How can a small antibody domain grip a surface that mixes aromatic rings and prolines with charged side chains and exposed backbone? Nonpolar groups gain from being covered, while polar ones need partners to replace the water they lose. Here that surface belongs to a TauD/TfdA-like domain-containing protein from Colletotrichum, and the binder is a 119-residue nanobody with binding loops CDR1, CDR2 and CDR3. Every structure and binding effect below is computed, not measured.

Target sequence: MLGHIKDLAEGKEVNGKGRIYRTQKAQTYHTDESDIVGLLCLHQAMEGGESQVVSSHNIYNTLRRERPDVLRQLCFPHWFYDRKGETSEGQNEWMRTPGYYWYKGRLSMKWDSYYVGALHRFWDAGLLPQYTDAQREAIQVMEEMCRRLSLEMTLQQGDIQFVANTHNLHARSAYKDDNDVTKKRWLQRLWLATSEEEGGWPLPFADSRYSKRGDVQVNETPESYPTEAE

Starting nanobody: EVQLVESGGGLVQPGGSLTLSCAASGSIFDDTVMAWYRQAPGKKRELVAGIARGDLTLYMDSVKGRFTISRDNAKNSVYLQMNSLRAEDTAVYYCAANFHSPGRSRLYWGQGTLVTVSS

The two are predicted to dock like this:
């Protein structure tokens, strides 16, 4: 599945409408929903747009030594993400998950520094609990750890970056583009999945929102959830 | 399907102690995150204590040093030892488990056990 992520032009064609000379905001550290994300650089930004990758396992071990209180917060299933209307029958409009989790002896992470806090529609409706001060601090410390422990690189035209989402987070620096849409930063995103039978990373969550066909390993029928926040 | 059954609740005086137990119908694996939540009247359910792989434990601030979570995987059970109980600990206490299986991964809840702390 080809994806067009976070640019001013919709899709793959040059779009003269809406060409606005401006700085694009940094994309914060996160994991994608696929097993592997591939990023092909078709055109570099005018300025900025560096790629960052960080091992979530290295963060785990570092937090275990330096901030075990924060690590404890990240290991429990009291984090929520908005499904943004992509629900299967019987699913809530939000996903409850731990940040870090073990499955079949493997350590994995689901995390998104921006969307973990993007729950205002549920908080305003009284559907989910507010995060505690300890949880808010964990979000902040996670951002600091990502910045501290990341590797930064600039993708050049023709470069392909592959990131294993279950144990790495990735981010992108702010960038500035030319007014000419044909010269704007342009990456193509591929979401790849491998079955566990093919040696893919085992995934426990039944309520992944994507089909098994190459996007996410999903072999489940959704279950009913309680009406209260889980 | 997983079922969780809590026991050990009751009426206790301030400063007293109780042990809550939670029996699971399926095997509790090292990978299973087990937790105790509580819900006081008119309040939202809140995490009290949790235990994860490698006996990594988490406690809410108001219970640290008074409550101890433990588990016995051989007995499919998790426990909450509650000491130095206070009136504000009065709540229905729920056992919760994050079980992982092919096609299913969610938080499972017990029915709850009432703890009342009063003079």
């Amino acid at each position: 599945m080809l994806g067009h992520i976070k640019d001013l032009a919709e899709g793959k064609e040059v779009n003269g409408k809406g060409r606005i000379y401006r700085t694009q905001k940094a994309q914060t550290y996160h994991t994608d929903e696929s097993d592997i994300v591939g990023l092909l650089c078709l055109h570099q930004a005018m300025e900025g747009g560096e790629s960052q990758v960080v091992s979530s396992h290295n963060i785990y071990n570092t937090l275990r030594r330096e901030r075990p209180d924060v690590l404890r917060q990240l290991c429990f299933p009291h984090w929520f993400y908005d499904r943004k209307g992509e629900t299967s029958e019987g699913q809530n409009e939000w996903m409850r998950t731990p940040g870090y989790y073990w499955y079949k002896g493997r350590l994995s992470m689901k995390w998104d520094s921006y969307y973990v806090g993007a729950l205002h529609r549920f908080w305003d409706a009284g559907l989910l609990p507010q995060y505690t001060d300890a949880q808010r601090e964990a979000i902040q410390v996670m951002e600091e750890m990502c910045r501290r422990l990341s590797l930064e690189m600039t993708l050049q035209q023709g470069d392909i970056q592959f990131v294993a989402n279950t144990h790495n987070l990735h981010a992108r620096s702010a960038y500035k583009d030319d007014n000419d849409v044909t010269k704007k930063r342009w990456l193509q995103r591929l979401w790849l999945a491998t079955s566990e039978e093919e040696g893919g990373w085992p995934l426990p969550f039944a309520d992944s929102r994507y089909s098994k066909r190459g996007d996410v390993q999903v072999n489940e029928t959704p279950e009913s959830y309680p009406t209260e926040a889980e | 399907e997983v079922q969780l059954v809590e026991s050990g609740g009751g009426l206790v005086q301030p400063g007293g102690s109780l042990t809550l137990s939670c029996a699971a119908s399926g095997s509790i694996f090292d990978d299973t995150v087990m937790a105790w939540y509580r819900q006081a009247p008119g309040k939202k359910r809140e995490l009290v204590a949790g235990i994860a792989r490698g006996d990594l434990t988490l406690y809410m601030d108001s219970v640290k040093g008074r409550f101890t979570i433990s588990r016995d995987n051989a007995k499919n059970s998790v426990y909450l030892q509650m000491n130095s109980l206070r009136a504000e600990d009065t709540a229905v206490y729920y056992c919760a488990a994050n079980f992982h299986s092919p096609g299913r991964s969610r938080l499972y809840w017990g029915q709850g056990t009432l703890v009342t702390v009063s003079s």

Numbering is sequential along each chain, with no antibody scheme. Each trial edits the current lead, meaning the best design so far, and is compared with it.

## Trial 1: Position 53

Binder Arg53, in CDR2, rests against target Trp102. Would p.Arg53Phe hurt the binder's predicted grip?

Yes, it is expected to weaken binding, so the starting design stays. The variant cannot be placed reliably on the target, leaving no contacts to explain the loss.

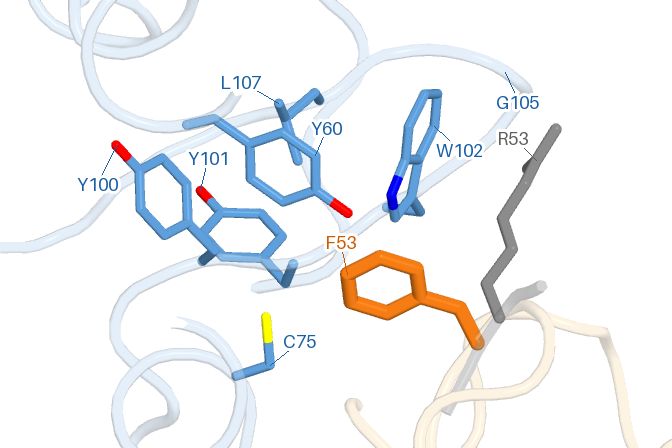
The p.Arg53Phe site, with the old side chain gray, the new one orange and target residues, including Tyr60, Tyr100 and Trp102, blue. Only one of the repeated predictions is pictured each time, with dashes for its possible hydrogen bonds; only those that persist from model to model count as bonds in the text.

## Trial 2: Methionine at 53

Is my colleague right that p.Arg53Met, replacing the same arginine beside target Trp102, lowers predicted binding?

Yes, and by a wide margin, so it is discarded. No dependable binding arrangement emerges. In this background, a nonpolar replacement alone apparently cannot make up for the arginine.

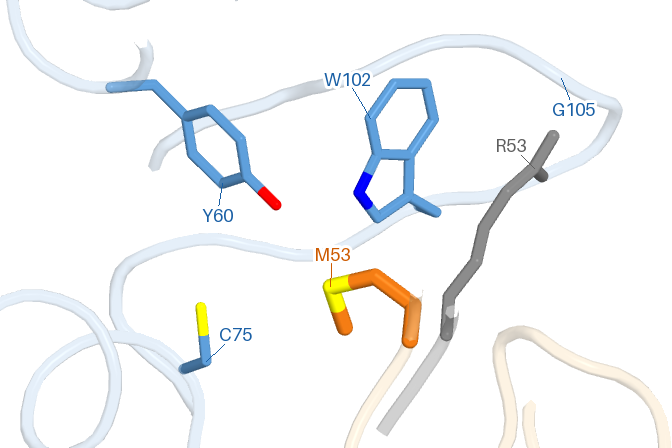
The p.Arg53Met site with target Tyr60, Cys75 and Trp102.

## Trial 3: Positions 57, 58 and 108

Binder Thr57 hydrogen-bonds through its backbone to target Arg72, binder Leu58 touches target Phe76, and binder Tyr108 has no steady partner. If I drop the variant combining p.Thr57Val, p.Leu58Thr and p.Tyr108Trp, would I miss a better predicted binder?

No, drop it; computed binding falls sharply. Its placement is uncertain. A shorter, polar residue at 58 might cover Phe76 poorly, but no edit is isolated.

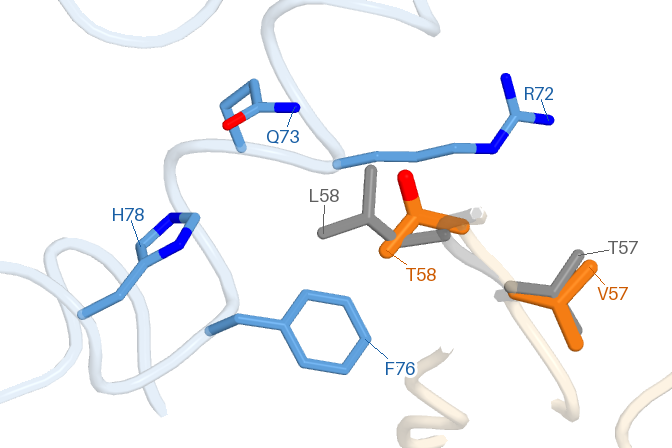
The p.Leu58Thr and p.Thr57Val edits, laid onto the earlier pose, with target Arg72, Gln73 and Phe76.

## Trial 4: Position 105

Binder Ser105, in CDR3, lies against target Phe205. Does p.Ser105Ile reduce modelled binding?

Yes, it does, and serine stays. Without a trustworthy model of the complex, one can only suspect that branched isoleucine fits this loop poorly despite the nonpolar neighbour.

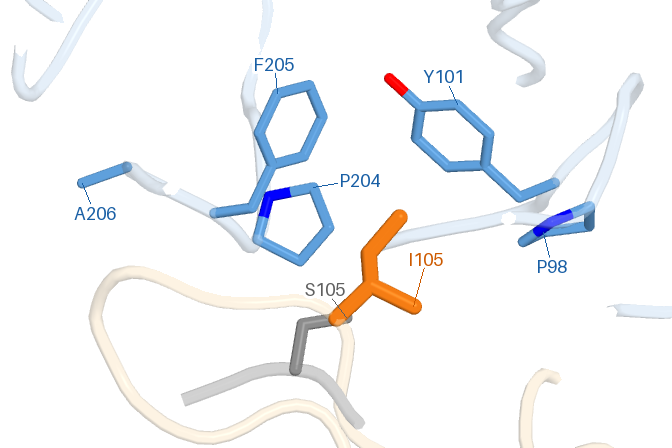
The p.Ser105Ile site with target Pro98, Tyr101 and Phe205.

## Trial 5: Positions 50, 56 and 105

Binder Gly50 grazes target Phe76, while binder Leu56 and Ser105 meet target Arg72 and Phe205, respectively. How does binding shift, if at all, with p.Gly50Gln, p.Leu56Phe and p.Ser105Ala?

The prediction shifts far downward, and none is kept. No reliable pose is found. Added bulk in CDR2 may crowd the interface, though any of the edits could be responsible.

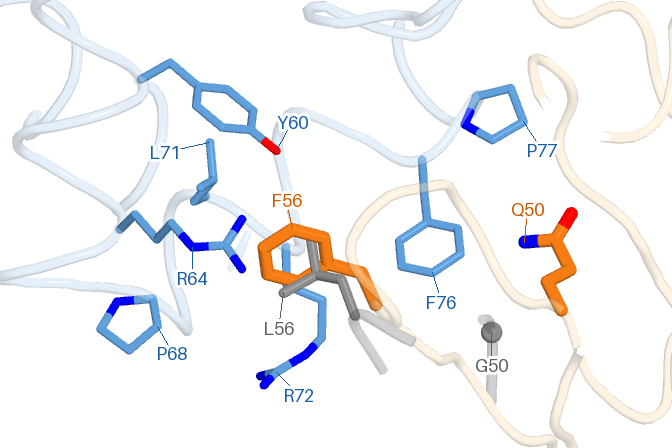
The p.Leu56Phe and p.Gly50Gln sites with target Tyr60, Arg72 and Phe76.

## Trial 6: Positions 53, 103 and 104

Binder Arg53 touches target Trp102, binder Gly103 brushes target Ala206, and binder Arg104 forms a salt bridge with target Glu223. Do p.Arg53Phe, p.Gly103His and p.Arg104His together make the modelled binder stickier?

Yes, it is predicted to be far stickier, and becomes the current lead. The binder repositions, and its Phe53 nestles among target Tyr60, Cys75, Tyr100, Tyr101, Trp102 and Leu107, a largely aromatic pocket suited to a nonpolar ring. Binder His103 meets target Ser208, while binder His104 has no steady partner. Binder Val33 gains target Pro77, and binder His100 loses target Tyr103.

Since p.Arg53Phe alone fares worse, the CDR3 edits may permit a pose in which the ring becomes useful. The credit belongs to the combination.

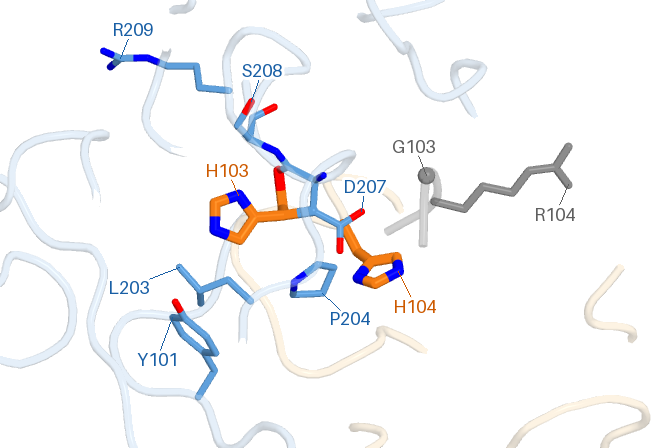
The p.Gly103His and p.Arg104His sites, with the earlier binder laid onto the variant's pose, near target Pro204, Asp207 and Ser208.

## Trial 7: Position 98

Binder Asn98, in CDR3, contacts target Pro77. Would p.Asn98Trp hurt the predicted grip?

No, it is expected to improve it, and the edit joins the current lead. Tryptophan keeps target Pro77 and also reaches target Pro98 and Tyr101. Its broad face probably covers these rings better than a small polar amide can.

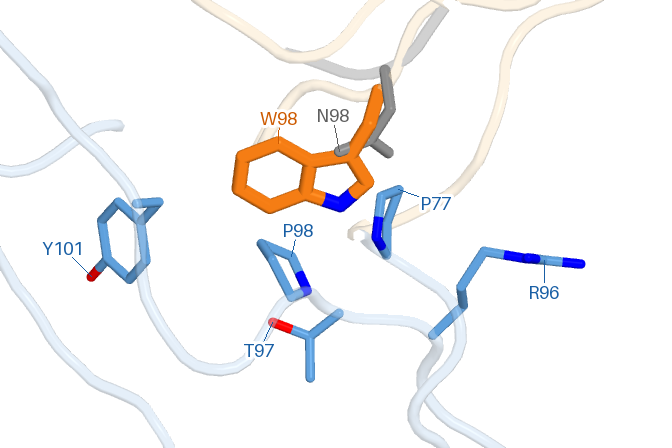
The p.Asn98Trp site with target Pro77, Pro98 and Tyr101.

## Trial 8: Position 100

Binder His100, in CDR3, leans on target Pro204. Is it true, as my colleague thinks, that p.His100Ile weakens predicted binding?

No, computed binding is comparable, and the current lead stands. Isoleucine touches the same proline, suggesting that this contact does not depend on histidine's polar ring.

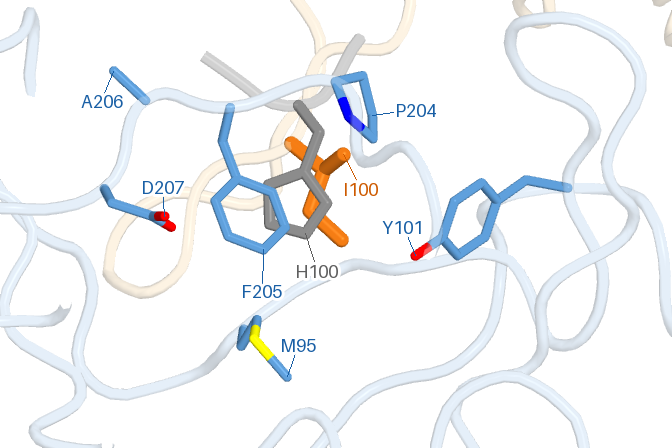
The p.His100Ile site with target Tyr101, Pro204 and Phe205.

## Trial 9: Positions 33, 51 and 58

Binder Val33, in CDR1, covers target Phe76 and Pro77. Binder Ile51 skims Phe76, and binder Leu58 meets target Gln73 and Phe76. Would dropping the variant with p.Val33Met, p.Ile51Met and p.Leu58Ile mean missing a predicted improvement?

No, drop it; modelled binding declines steeply, with no convincing placement. All the replacements are nonpolar, so shape may matter around Phe76, although their effects cannot be separated.

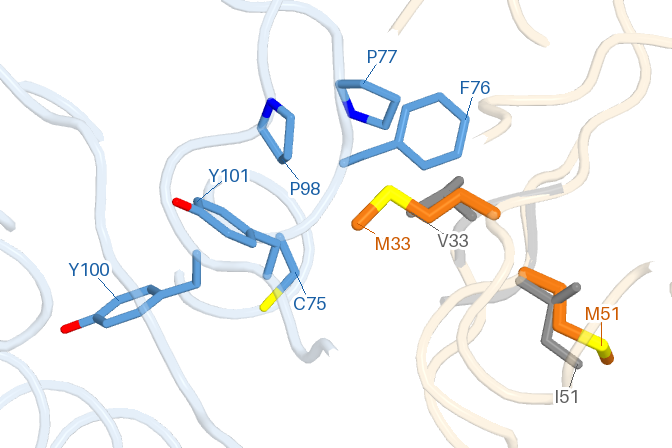
The p.Val33Met and p.Ile51Met sites with target Cys75, Phe76 and Pro77.

## Trial 10: Positions 32, 98 and 105

Binder Thr32 has no steady contact, and binder Trp98 spans target Pro77, Pro98 and Tyr101. Binder Ser105 now touches target Met95 and shares a backbone-to-backbone hydrogen bond with target Arg96. Do p.Thr32Val, p.Trp98His and p.Ser105Glu together reduce predicted binding?

Yes, they do, and are set aside. In a shifted pose, binder Val32 remains unengaged, His98 retains only target Pro77, and Glu105 touches target Arg96 without the backbone bond. Other CDR3 contacts with target Arg96, Pro204 and Phe205 disappear. These losses plausibly outweigh new contacts from binder Asp31 and Lys44.

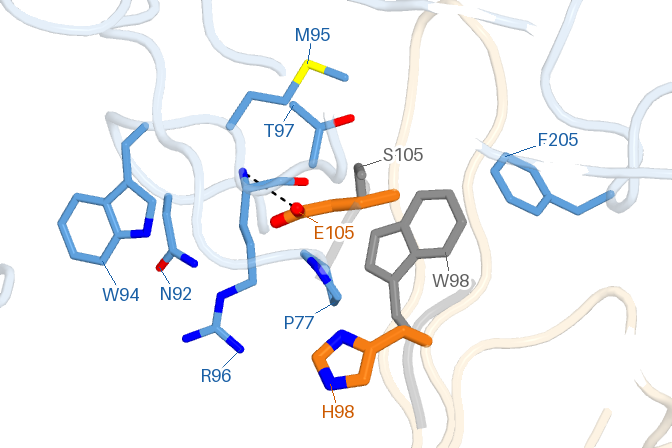
The p.Ser105Glu and p.Trp98His sites with target Pro77, Met95 and Arg96.

## Trial 11: Position 56

Binder Leu56, in CDR2, now sits against target Cys75. Can you tell me how binding shifts, if at all, with p.Leu56Ile?

The prediction hardly moves, so leucine stays. Isoleucine touches target Arg72 as well as Cys75, but binder Thr57 loses its backbone bond to Arg72. The gain and loss may cancel.

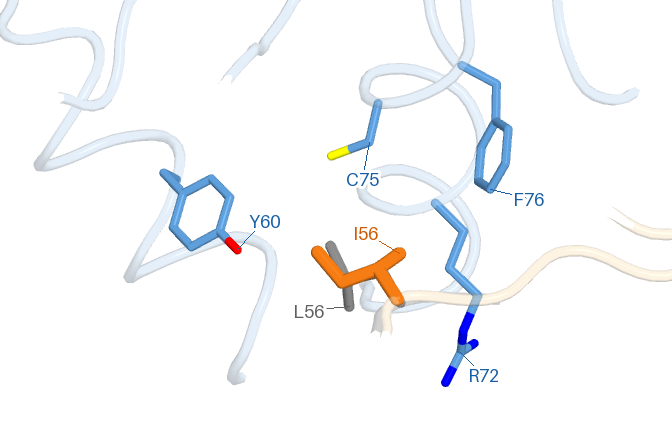
The p.Leu56Ile site with target Tyr60, Arg72 and Cys75.

## Trial 12: Position 104

In the current lead, binder His104 rests on target Gln91. Does restoring arginine with p.His104Arg make the modelled binder stickier?

No, it is predicted to be about equally sticky, and histidine stays. The pose shifts, and arginine only grazes target Ala206, without its original salt bridge. Binder Trp98 gains target Arg96, while binder Pro102 loses target Phe205. Histidine at 104 therefore seems dispensable in this background.

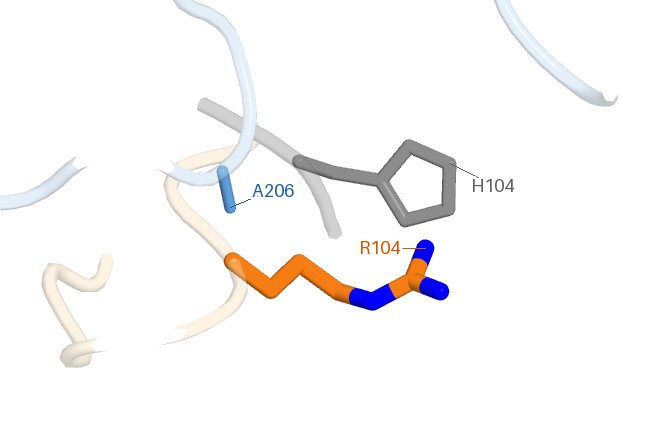
The p.His104Arg site, with the earlier binder laid onto the variant's pose, beside target Ala206.

## Trial 13: Positions 53, 58 and 107

Binder Phe53 occupies the aromatic pocket, binder Leu58 touches target Gln73 and Phe76, and binder Leu107 meets target Arg96. Would p.Phe53Trp, p.Leu58Phe and p.Leu107Val together loosen the predicted grip?

Yes, greatly, so none is carried forward. The binder moves, and its Trp53 hydrogen-bonds to target Tyr60 but loses target Leu107. Binder Phe58 keeps only Phe76, and binder Val107 has no steady partner. Binder Val33, Thr57 and Trp98 also lose contacts. The larger rings may displace their neighbours, though the shortened residue 107 could contribute too.

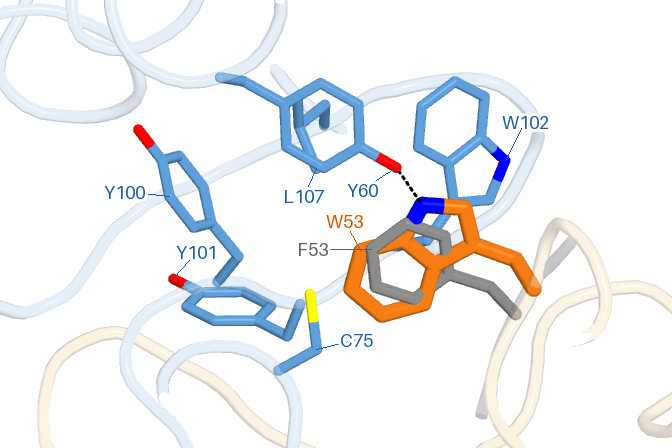
The p.Phe53Trp site with target Tyr60, Trp102 and Leu107.

## Trial 14: Position 106

Binder Arg106, in CDR3, only just reaches target Arg96. My colleague expects p.Arg106Glu to bind more poorly; does the prediction agree?

No, computed binding is comparable, and arginine stays. Glutamate hydrogen-bonds to target Asn92, while binder Pro102 loses target Phe205. The sign of the charge here appears to matter little overall.

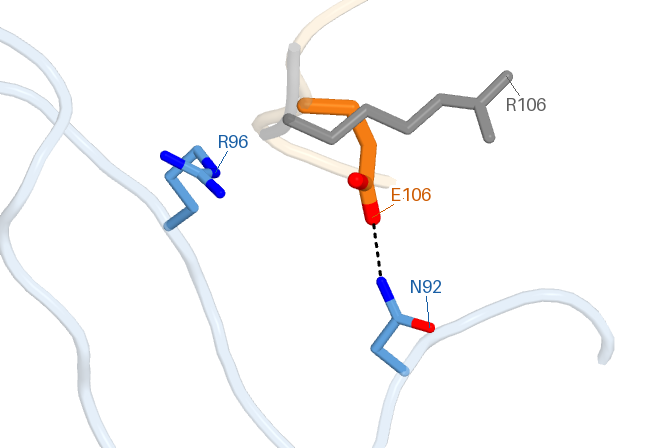
The p.Arg106Glu site with target Asn92 and Arg96.

## Trial 15: Position 50

Binder Gly50, in CDR2, makes glancing contact with target Phe76. If I leave out p.Gly50Phe, do I miss a better predicted binder?

No, leave it out; computed binding drops heavily, and the variant finds no dependable placement. Together with the earlier glutamine-containing variant, this suggests little room for a large side chain, or a need for glycine's backbone flexibility.

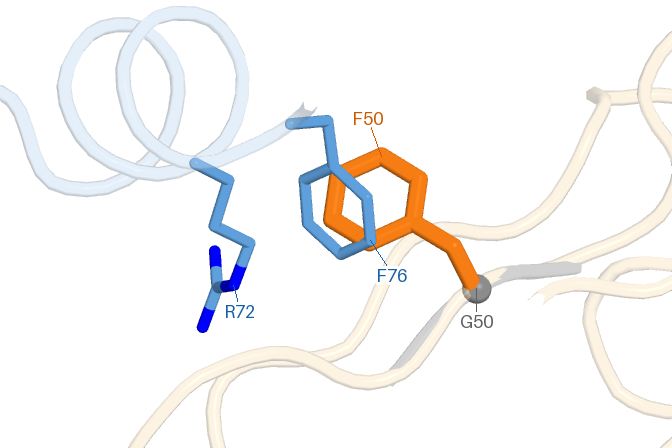
The p.Gly50Phe edit, laid onto the earlier pose, with target Arg72 and Phe76.

## Trial 16: Positions 33, 58 and 98

Binder Val33 and Leu58 both touch target Phe76, while binder Trp98 covers target Pro77, Pro98 and Tyr101. Do p.Val33Ile, p.Leu58Met and p.Trp98Met together reduce modelled binding?

Yes, severely, and the current lead stands. The complex is too uncertain to assign contacts. Losing tryptophan's flat face is a plausible cost, but so is reshaping the surface against Phe76.

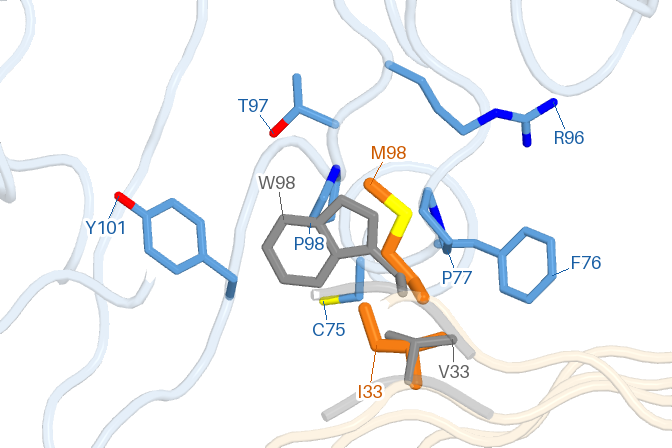
The p.Trp98Met and p.Val33Ile sites with target Phe76, Pro77, Pro98 and Tyr101.

## Trial 17: Position 57

The backbone of binder Thr57 hydrogen-bonds to target Arg72. Which way, if any, does binding shift with p.Thr57Ile?

The prediction shifts downward, so threonine stays. The backbone bond survives, binder Lys44 gains a hydrogen bond to the backbone of target Gly126, and binder Pro102 loses target Phe205. That loss also occurs in neutral trials, so the contacts do not explain the decline.

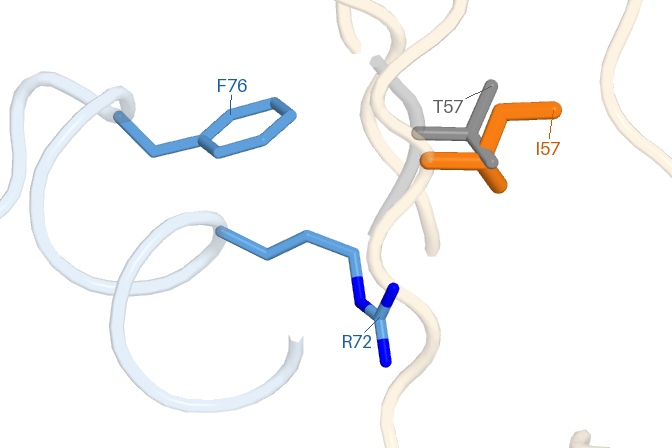
The p.Thr57Ile site with target Arg72 and Phe76.

## What does this target want from a binder?

The best design comes from trial 7 and carries p.Arg53Phe, p.Asn98Trp, p.Gly103His and p.Arg104His. It is predicted to bind far better than the start, with a confidently modelled interface.

Final sequence: EVQLVESGGGLVQPGGSLTLSCAASGSIFDDTVMAWYRQAPGKKRELVAGIAFGDLTLYMDSVKGRFTISRDNAKNSVYLQMNSLRAEDTAVYYCAAWFHSPHHSRLYWGQGTLVTVSS

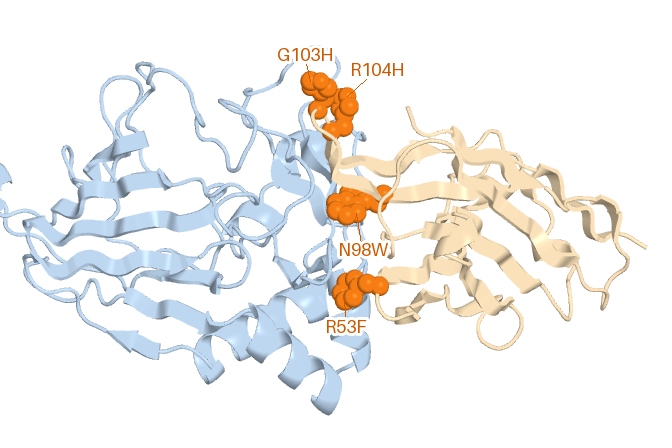
The whole final complex, with the target pale blue, the binder pale orange and side chains that differ from the start as orange spheres.

The predictions favor aromatic rings at binder positions 53 and 98. Phe53 occupies the pocket around target Tyr60, Tyr100 and Trp102, but improves on the start only in company with the CDR3 edits. Trp98, against target Pro77, Pro98 and Tyr101, is the only gain traced to a single edit.

Around target Phe76, they favor keeping binder Val33 and Leu58 as aliphatic contacts, with glycine at 50. Every variant altering these fares far worse, although 33 and 58 change only in combinations. They also favor the small polar binder residues Thr57 and Ser105, whose backbones bond to target Arg72 and Arg96, respectively. Binder positions 56, 100, 104 and 106 each tolerate the single replacement tried, without gain.

The predictions argue against a large side chain at binder position 50, isoleucine at 57 or 105, and several simultaneous changes around target Phe76. Added nonpolar surface appears to help only where its shape and the binder's pose let it fit.